Designing a nanobody against an actinomycete PPC domain protein

An aspartate on a helix, with more acidic residues in the loops around it, sets the character of this site on a PPC domain-containing protein from an Actinomycetes bacterium. The binder is a 126-residue nanobody. All structures and binding outcomes here come from computed models of the complex, and none is measured.

Target sequence: MRTYPSDDGRAAFVSLERDEDLMDGLNLAVAELGFRAATLQVIGGLEEAALGYLDPSTQEYVRTTTGHVEIASGLGNVSVRDGEPFIHLHLVVSGIDGSARGGHAMDGCRAFVVEAYLRELTGPPPVRLPVEGMALKVWPGTPPTAS

Starting nanobody: QVQLVESGGGLVQAGGSLRLSCAASGRTDSISRMGWFRQAQGKEREFVATIRWSGGRTYYTNSVKGRFTISRDDATNTVYLQMNSLKPEDTAIYYCAARKPNGFGNIIHPNSYDYWGQGTQVTVSS

Computed backbone of the complex, before any changes:
């Protein structure tokens, strides 16, 4: 993983080495840059993709894997969870026949070529908190109108 | 359930070497990676090294890069940390950690790991 920060340090391009795990590389980049809140965009190709679907009936991720794909779209954010920066990333990937599939980027996305853009959001970061009846930690919803 | 047991800690002179072992037992097919963290007296637990179970990709903290080597033995579900050129600042309790396949979060953060060993003391004398 390599970062290419802007002069003001508030944005960066990121590249991954071939065979590097997508989420590992992006998490290491976020830590190196010191971002606690950011937008994230990703394009490139994966030798293997692992995508998750949160099944609302079980509250568990259904994992699917693919072979070599293009990253047609990668959109996500950085926020805070359990006091640490946390990446939430969704992908749309396409196969050789042009078929597309998508989901939550999981551990196990192996890079062929990955090019990412991170833009820091200044101010207090969003914080992911537990919500009763949900397996996910989410942003808490509408901010308080008064203290 | 996954159980992690560390071994190989001890007292060593600066410039010496130690090899730590971490044996995993139980539902080891539910592990995506294993790693080592350390905690010096009065400090927070810090990342040392991690190895991805599939493909064996490794990551190291900068202060140990080139001195420490993480490796695994698939037959025994064991992870090793070979520590060479040890320095007094390497003195800490070393913890083995493991993460589930559906885990999220940065591999350098303790909160991204689901299972922990009891730790083994490494002391490096000057």
């Amino acid at each position: 993983m390599r970062t290419y920060p802007s002069d003001d340090g508030r944005a960066a391009f990121v590249s991954l080495e071939r065979d590097e795990d997508l989420m590992d590389g992006l998490n290491l980049a976020v830590a190196e840059l010191g971002f606690r809140a950011a937008t994230l965009q990703v394009i490139g190709g994966l030798e293997e993709a692992a995508l998750g679907y949160l099944d609302p009936s079980t509250q568990e991720y259904v994992r699917t894997t693919t072979g070599h794909v293009e990253i047609a779209s990668g959109l996500g954010n950085v926020s805070v969870r359990d006091g640490e920066p946390f990446i939430h990333l969704h992908l749309v990937v396409s196969g050789i026949d042009g078929s597309a599939r998508g989901g939550h980027a999981m551990d196990g996305c192996r890079a062929f070529v990955v090019e990412a853009y991170l833009r820091e959001l200044t101010g207090p970061p969003p914080v992911r908190l537990p919500v009763e009846g949900m397996a996910l930690k989410v942003w808490p919803g509408t901010p308080p109108t008064a203290s | 359930q996954v159980q992690l047991v560390e071994s190989g800690g001890g007292l060593v002179q600066a410039g010496g070497s130690l090899r730590l072992s971490c044996a995993a037992s139980g539902r080891t097919d539910s592990i995506s990676r294993m790693g080592w963290f350390r905690q010096a007296q009065g400090k927070e637990r810090e990342f040392v090294a991690t190895i991805r179970w599939s493909g064996g990709r490794t990551y190291y903290t900068n202060s140990v890069k080139g001195r420490f080597t993480i490796s695994r033995d698939d037959a025994t579900n064991t992870v090793y940390l070979q520590m060479n050129s040890l320095k007094p600042e390497d003195t800490a309790i070393y913890y083995c950690a493991a993460r589930k396949p559906n885990g999220f979060g940065n591999i350098i953060h303790p909160n991204s790991y689901d299972y922990w060993g009891q730790g083994t003391q490494v002391t490096v004398s000057s």

Residues are numbered sequentially along each chain, with no antibody numbering scheme. The aspartate is the target's Asp24, which shares its helix with Asn27 and Leu28. The target's loops supply Glu17, Asp19, Glu20, Asp21 and Asp107, and a strand supplies Phe86. The starting nanobody meets the acids with Arg33, Arg52, Arg57 and Arg99. Each candidate carries one mutation and is compared with the template, the best design up to that point.

1. What happens when the nanobody's Phe104, in CDR3, is changed to Trp? Predicted affinity falls. Phe lies against the target's Tyr61, Phe86, His104 and Met106, and its backbone hydrogen-bonds to Arg81. Trp loses Phe86 and the Arg81 bond, while the nanobody's Asn102 parts from the target's Met106. The larger ring probably fits this surface less well.

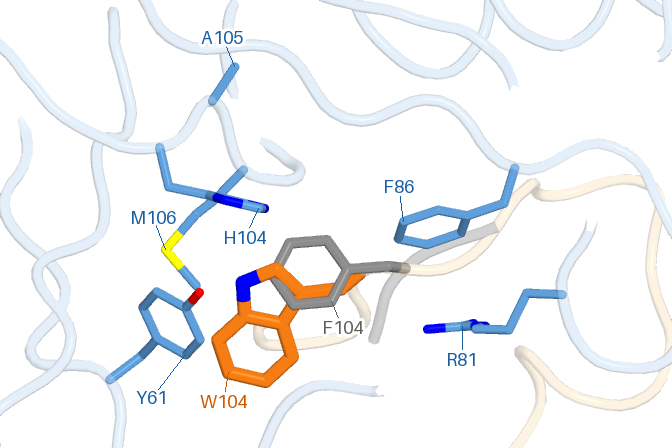
Phe104 to Trp beside the target's Tyr61, Arg81, Phe86, His104 and Met106, with the old side chain gray, the new one orange and target residues blue. These views use one predicted model apiece and draw its polar contacts as dashes; the text counts only contacts that most of the models share.

2. How does Gly105 to Gln, one step along CDR3, fare? It ranks far worse. The glycine only grazes the target's Asn27, Arg81 and Phe86, yet with Gln the model cannot place the nanobody reliably. The loop may need the small size or backbone freedom of glycine here.

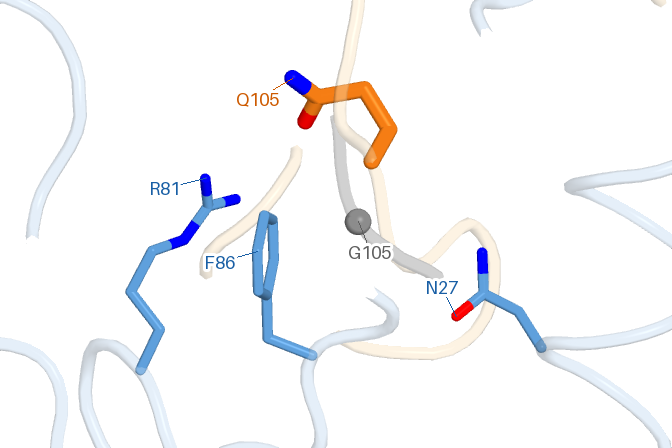
Gly105 to Gln, with the target's Asn27, Arg81 and Phe86.

3. What about Gly105 to Glu? This candidate scores below the template. Glu makes only glancing contact with the target's Asn27 and Asp107. New hydrogen bonds form elsewhere, but the nanobody loses its Arg99 salt bridge to Asp24 and its Ser32 bond to Asp107. Since neutral Gln does even worse, simply adding a side chain is a likelier problem than charge.

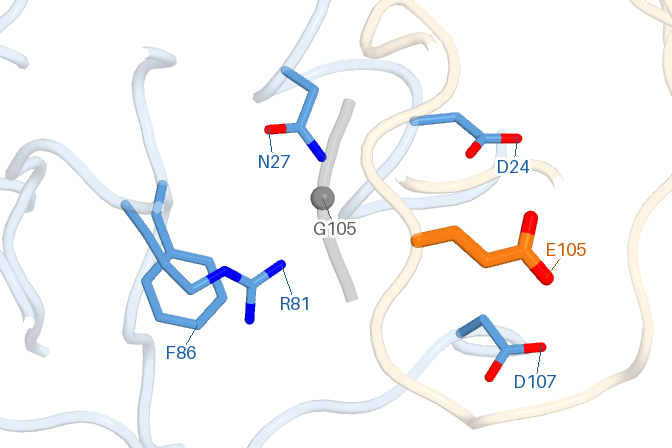
Gly105 to Glu, with the target's Asp24, Asn27, Arg81, Phe86 and Asp107.

4. Where does Asn106 to Tyr, also in CDR3, leave the design? It comes out far behind in the prediction. Asn rests against the target's Asn27 and hydrogen-bonds to its backbone, whereas the Tyr candidate has no dependable binding arrangement. A large ring may be hard to fit so close to the helix.

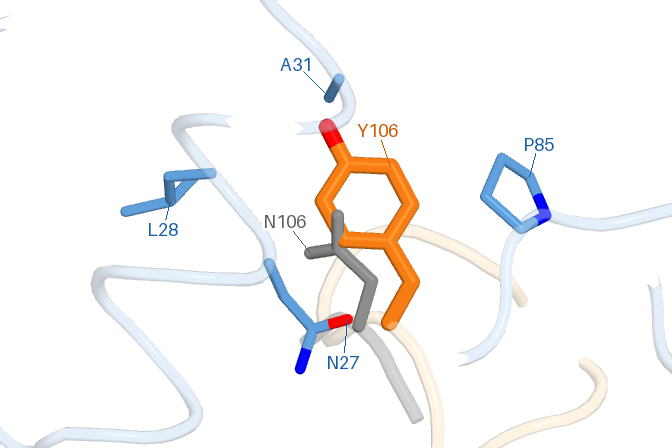
Asn106 to Tyr, with the target's Asn27, Leu28, Ala31 and Pro85.

5. How does the nanobody respond to Phe104 to Gln? Predicted affinity rises, and this candidate becomes the template. Gln gives up the contacts with the target's Tyr61, Met106 and Arg81, but stays against Phe86 and hydrogen-bonds to the target's His104. A slim side chain with a polar tip seems to suit this partly polar surface better than either ring.

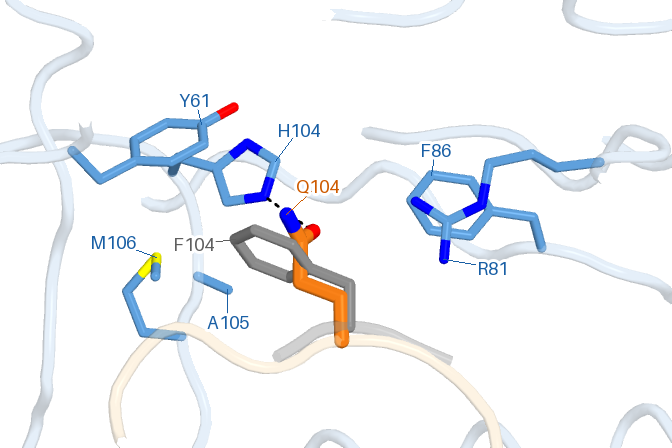
Phe104 to Gln, with the target's Tyr61, Arg81, Phe86, His104 and Met106.

6. What does Arg57 to Phe do in CDR2? It scores above the template and is carried forward. Arg forms a salt bridge with the target's Glu17 and touches Glu20; Phe lies along Glu17, Asp19 and Glu20. The nanobody's Tyr59, Asn102 and Gln104 gain hydrogen bonds to Glu20, Arg63 and Arg81, respectively, while a few polar links go, including the one from Arg33 to the target's Asp107. Acidic residues also have nonpolar carbons, and covering them with a flat ring may be worth more than an exposed salt bridge.

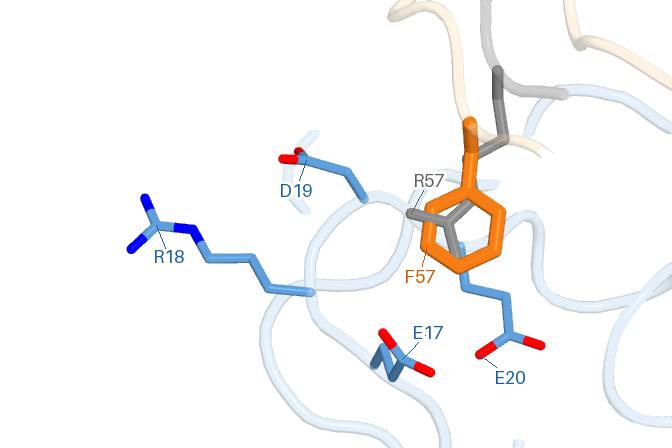
Arg57 to Phe, with the target's Glu17, Arg18, Asp19 and Glu20.

7. What is the effect of Arg33 to Phe in CDR1? The candidate ranks far worse. Arg forms a salt bridge with the target's Asp24, and with Phe there the prediction reaches no trustworthy complex. Either the lost charge or the rigid bulk could be responsible, and this mutation alone cannot separate them.

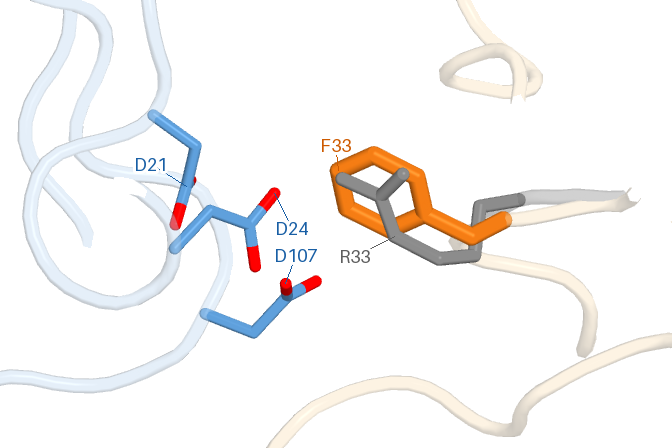
Arg33 to Phe, laid onto the earlier design's pose, with the target's Asp21, Asp24 and Asp107.

8. And Arg33 to Ala? This one comes out ahead in the prediction and becomes the template. Ala has no lasting contact with the target, but the nanobody's Arg99 takes over the salt bridge to Asp24. Its Pro101 also settles against Asp107 and its Gly103 backbone bonds to Asn27, although Asn102, Gln104 and Asn106 each give up a hydrogen bond. The charge at position 33 is thus dispensable, which points to bulk as the trouble with Phe. A small residue may give CDR3 room to settle.

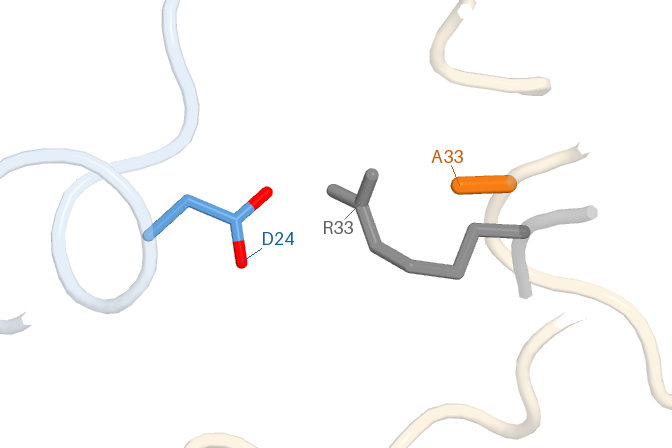
Arg33 to Ala, with the target's Asp24.

9. What follows from Asn106 to Gly in CDR3? Predicted affinity falls sharply. In this template, Asn only brushes the target's Leu28 and Ala31, and Gly is just as lightly engaged with Asn27, so direct contacts explain little. Nearby, the nanobody's Pro101 leaves Asp107, and its Gly103 and Gln104 lose hydrogen bonds to Asn27 and the Ile87 backbone. With both Tyr and Gly far behind, Asn may help hold the loop's shape.

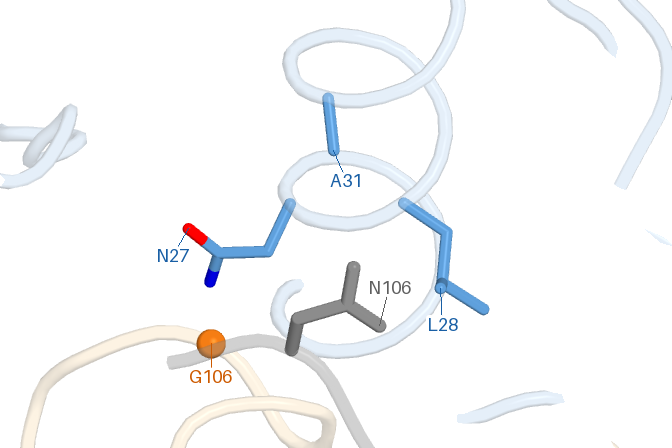
Asn106 to Gly, with the target's Asn27, Leu28 and Ala31.

10. How does Arg52 to Lys, in CDR2, compare? It scores below the template. Arg forms salt bridges with the target's Asp21, Asp24 and Asp107. Lys keeps those to Asp24 and Asp107 but merely touches Asp21. The charge is the same, so the difference probably lies in arginine's broad guanidinium group, which can span more of the cluster.

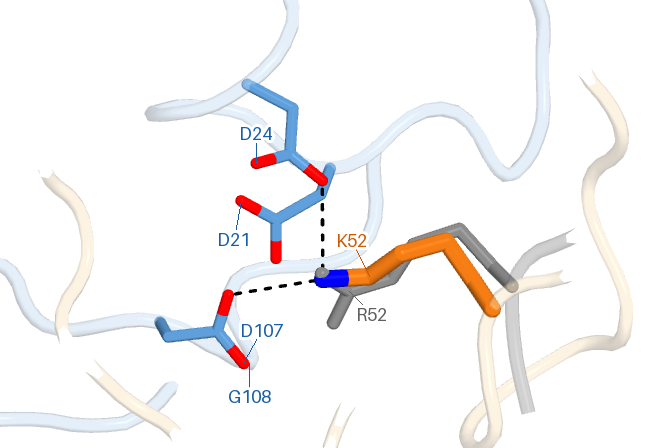
Arg52 to Lys, with the target's Asp21, Asp24, Asp107 and Gly108.

11. What comes of Arg99 to Lys in CDR3? The candidate ranks worse. Arg pairs with the target's Asp24, while Lys turns to Asp107. The nanobody's Ser32 and Ser54 gain hydrogen bonds, but its Pro101, Gly103 and Gln104 lose their links to Asp107, Asn27 and Ile87. Pairing with Asp24 in particular may help seat CDR3.

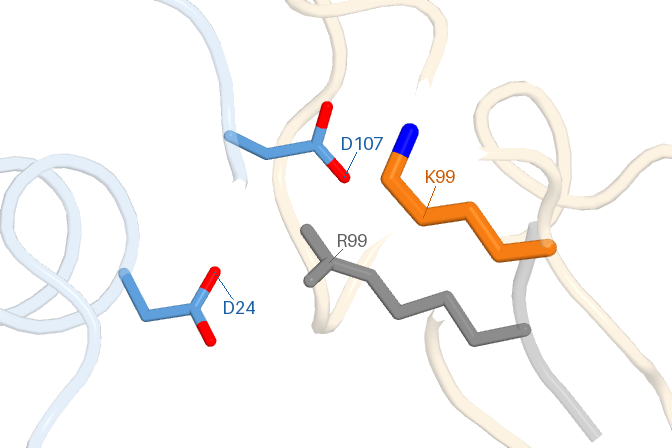
Arg99 to Lys, with the target's Asp24 and Asp107.

12. What does the prediction make of Phe57 to Ala in CDR2? Predicted affinity falls a long way. Of the target's Glu17, Asp19 and Glu20, which the ring covers, Ala reaches only Glu20. The nanobody moves on the target and picks up other contacts, while its Tyr59 loses the hydrogen bond to Glu20. This suggests that the earlier gain at position 57 comes from the ring itself, beyond just removing Arg.

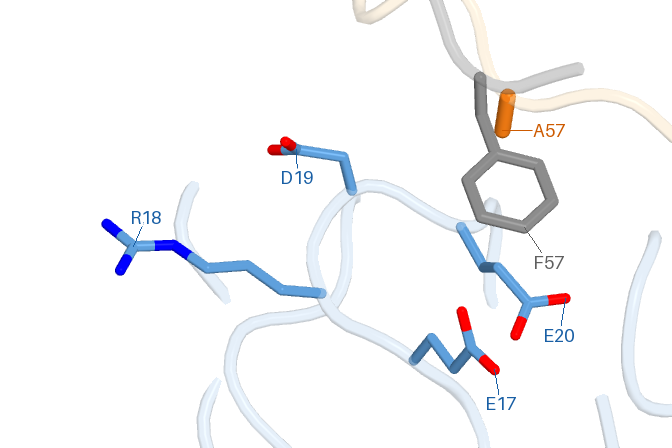
Phe57 to Ala, with the target's Glu17, Arg18, Asp19 and Glu20.

13. How does Gln104 to Leu in CDR3 turn out? It comes out behind in the prediction. Both side chains touch the target's Phe86, but Leu cannot make the hydrogen bond that Gln now offers to the Ile87 backbone. The nanobody's Gly103 also lets go of Asn27, and its Ile107 of Leu28. Together with Phe and Trp, this suggests that nonpolar contact serves less well here than an amide.

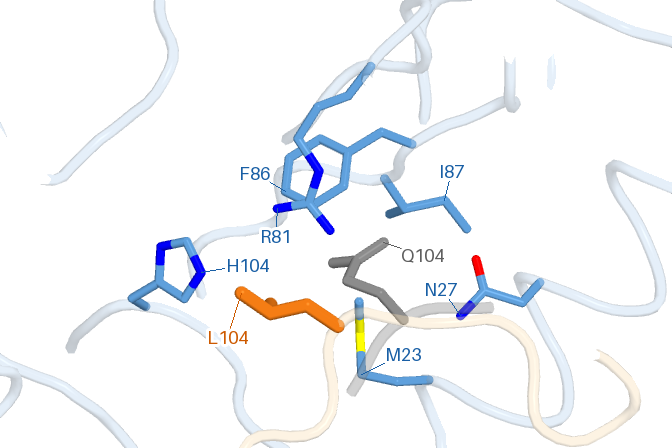
Gln104 to Leu, with the target's Met23, Asn27, Arg81, Phe86, Ile87 and His104.

14. What if the nanobody's Ile107, in CDR3, goes to Asn? The candidate scores far below the template. Ile sits against the target's Asp24 and Leu28, and Asn keeps only Asp24. Despite new polar links elsewhere, the nanobody's Pro101, Gly103 and Gln104 lose their holds on the target's Asp107, Asn27 and Ile87. A polar amide is probably a poor partner for the greasy Leu28.

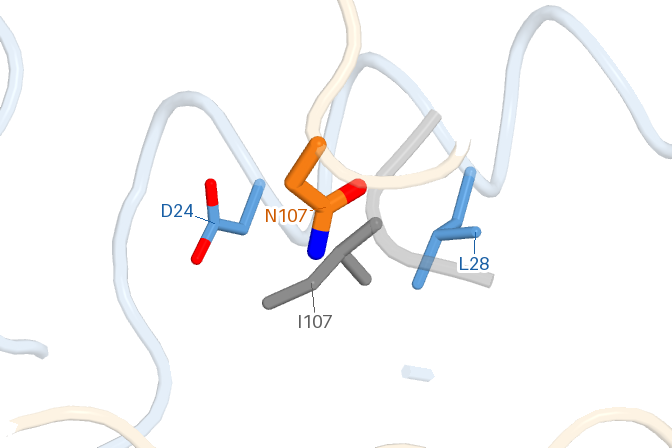
Ile107 to Asn, with the target's Asp24 and Leu28.

15. Where does Pro101 to Asn, in CDR3, rank? It is about level with the template, which keeps Pro. Pro touches the target's Asp107, whereas Asn lies against Arg63 and bonds to it through its own backbone. The nanobody gains polar links from Ser32 and Arg99 to Asp107 and from Ser54 to Arg110, but loses contacts with the target's Asn27, Ile87 and Leu28. The gains and losses appear to cancel.

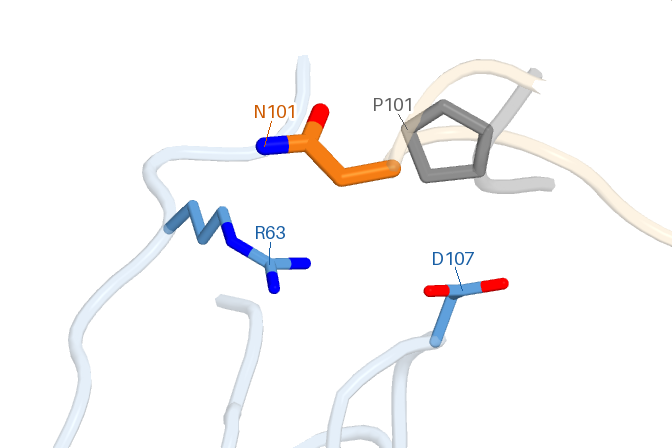
Pro101 to Asn, with the target's Arg63 and Asp107.

16. What is the result of Phe57 to Leu in CDR2? It ranks far worse. Like Ala, Leu keeps the target's Glu20 but misses Glu17 and Asp19, and the nanobody docks differently. Its Tyr59 trades Glu20 for Asp24, and its Arg99 trades Asp24 for Asp107. Being hydrophobic is apparently not enough without the ring's reach and flat face.

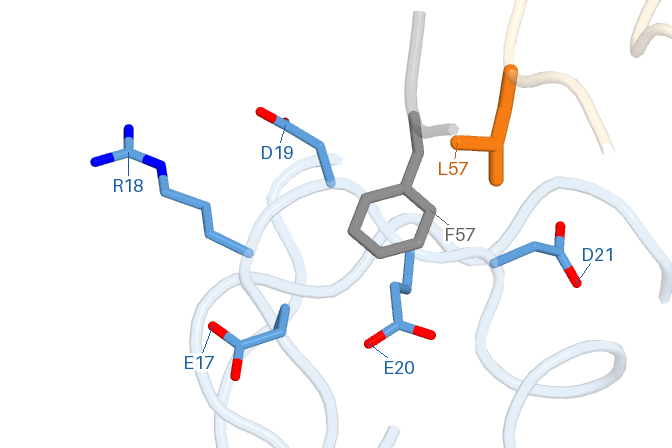
Phe57 to Leu, with the target's Glu17, Arg18, Asp19, Glu20 and Asp21.

17. How does the design fare with Arg52 to Thr in CDR2? Predicted affinity falls steeply. The salt bridges from this position to the target's Asp21, Asp24 and Asp107 vanish, and Thr only skims Asp24. The nanobody changes position, with its Pro101, Gly103 and Gln104 losing contacts as well. The order of Arg, then Lys, then Thr suggests that both charge and reach matter.

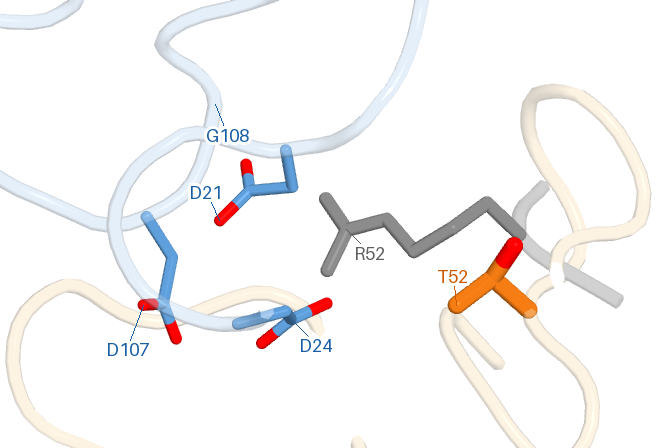
Arg52 to Thr, with the target's Asp21, Asp24, Asp107 and Gly108.

The best design overall is candidate 8, which combines Phe104 to Gln, Arg57 to Phe and Arg33 to Ala. It ranks far better than the starting nanobody and its interface is predicted with confidence, though whether it really binds is unknown.

Final nanobody: QVQLVESGGGLVQAGGSLRLSCAASGRTDSISAMGWFRQAQGKEREFVATIRWSGGFTYYTNSVKGRFTISRDDATNTVYLQMNSLKPEDTAIYYCAARKPNGQGNIIHPNSYDYWGQGTQVTVSS

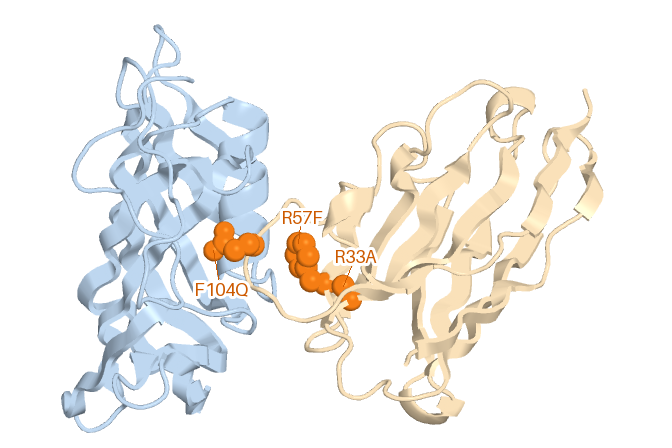
The final complex, with the target pale blue, the nanobody pale orange and the side chains that differ from the start as orange spheres.

What, then, does this target want from a binder? The predictions favor well-placed positive charge: the nanobody's Arg52 among the target's Asp21, Asp24 and Asp107, and its Arg99 paired with Asp24. Lys does less well at both positions. An acidic site does not reward every arginine, however. Position 33 does best with small Ala, and position 57 with a Phe ring across the target's Glu17, Asp19 and Glu20, supported by the nanobody's Tyr59 on Glu20 and Leu28.

In CDR3, the predictions favor Gln104, which both touches the target's Phe86 and bonds to the Ile87 backbone, and a hydrophobic residue at 107, which joins the nanobody's Ile108 against the target's Leu28. Gly105 and Asn106 are best kept despite their light contacts, while position 101 accepts Pro or Asn. The changes the predictions disfavor are rings at nanobody positions 33, 104 and 106, long side chains at 105, glycine at 106, a polar residue at 107, and short substitutes at 52 or 57.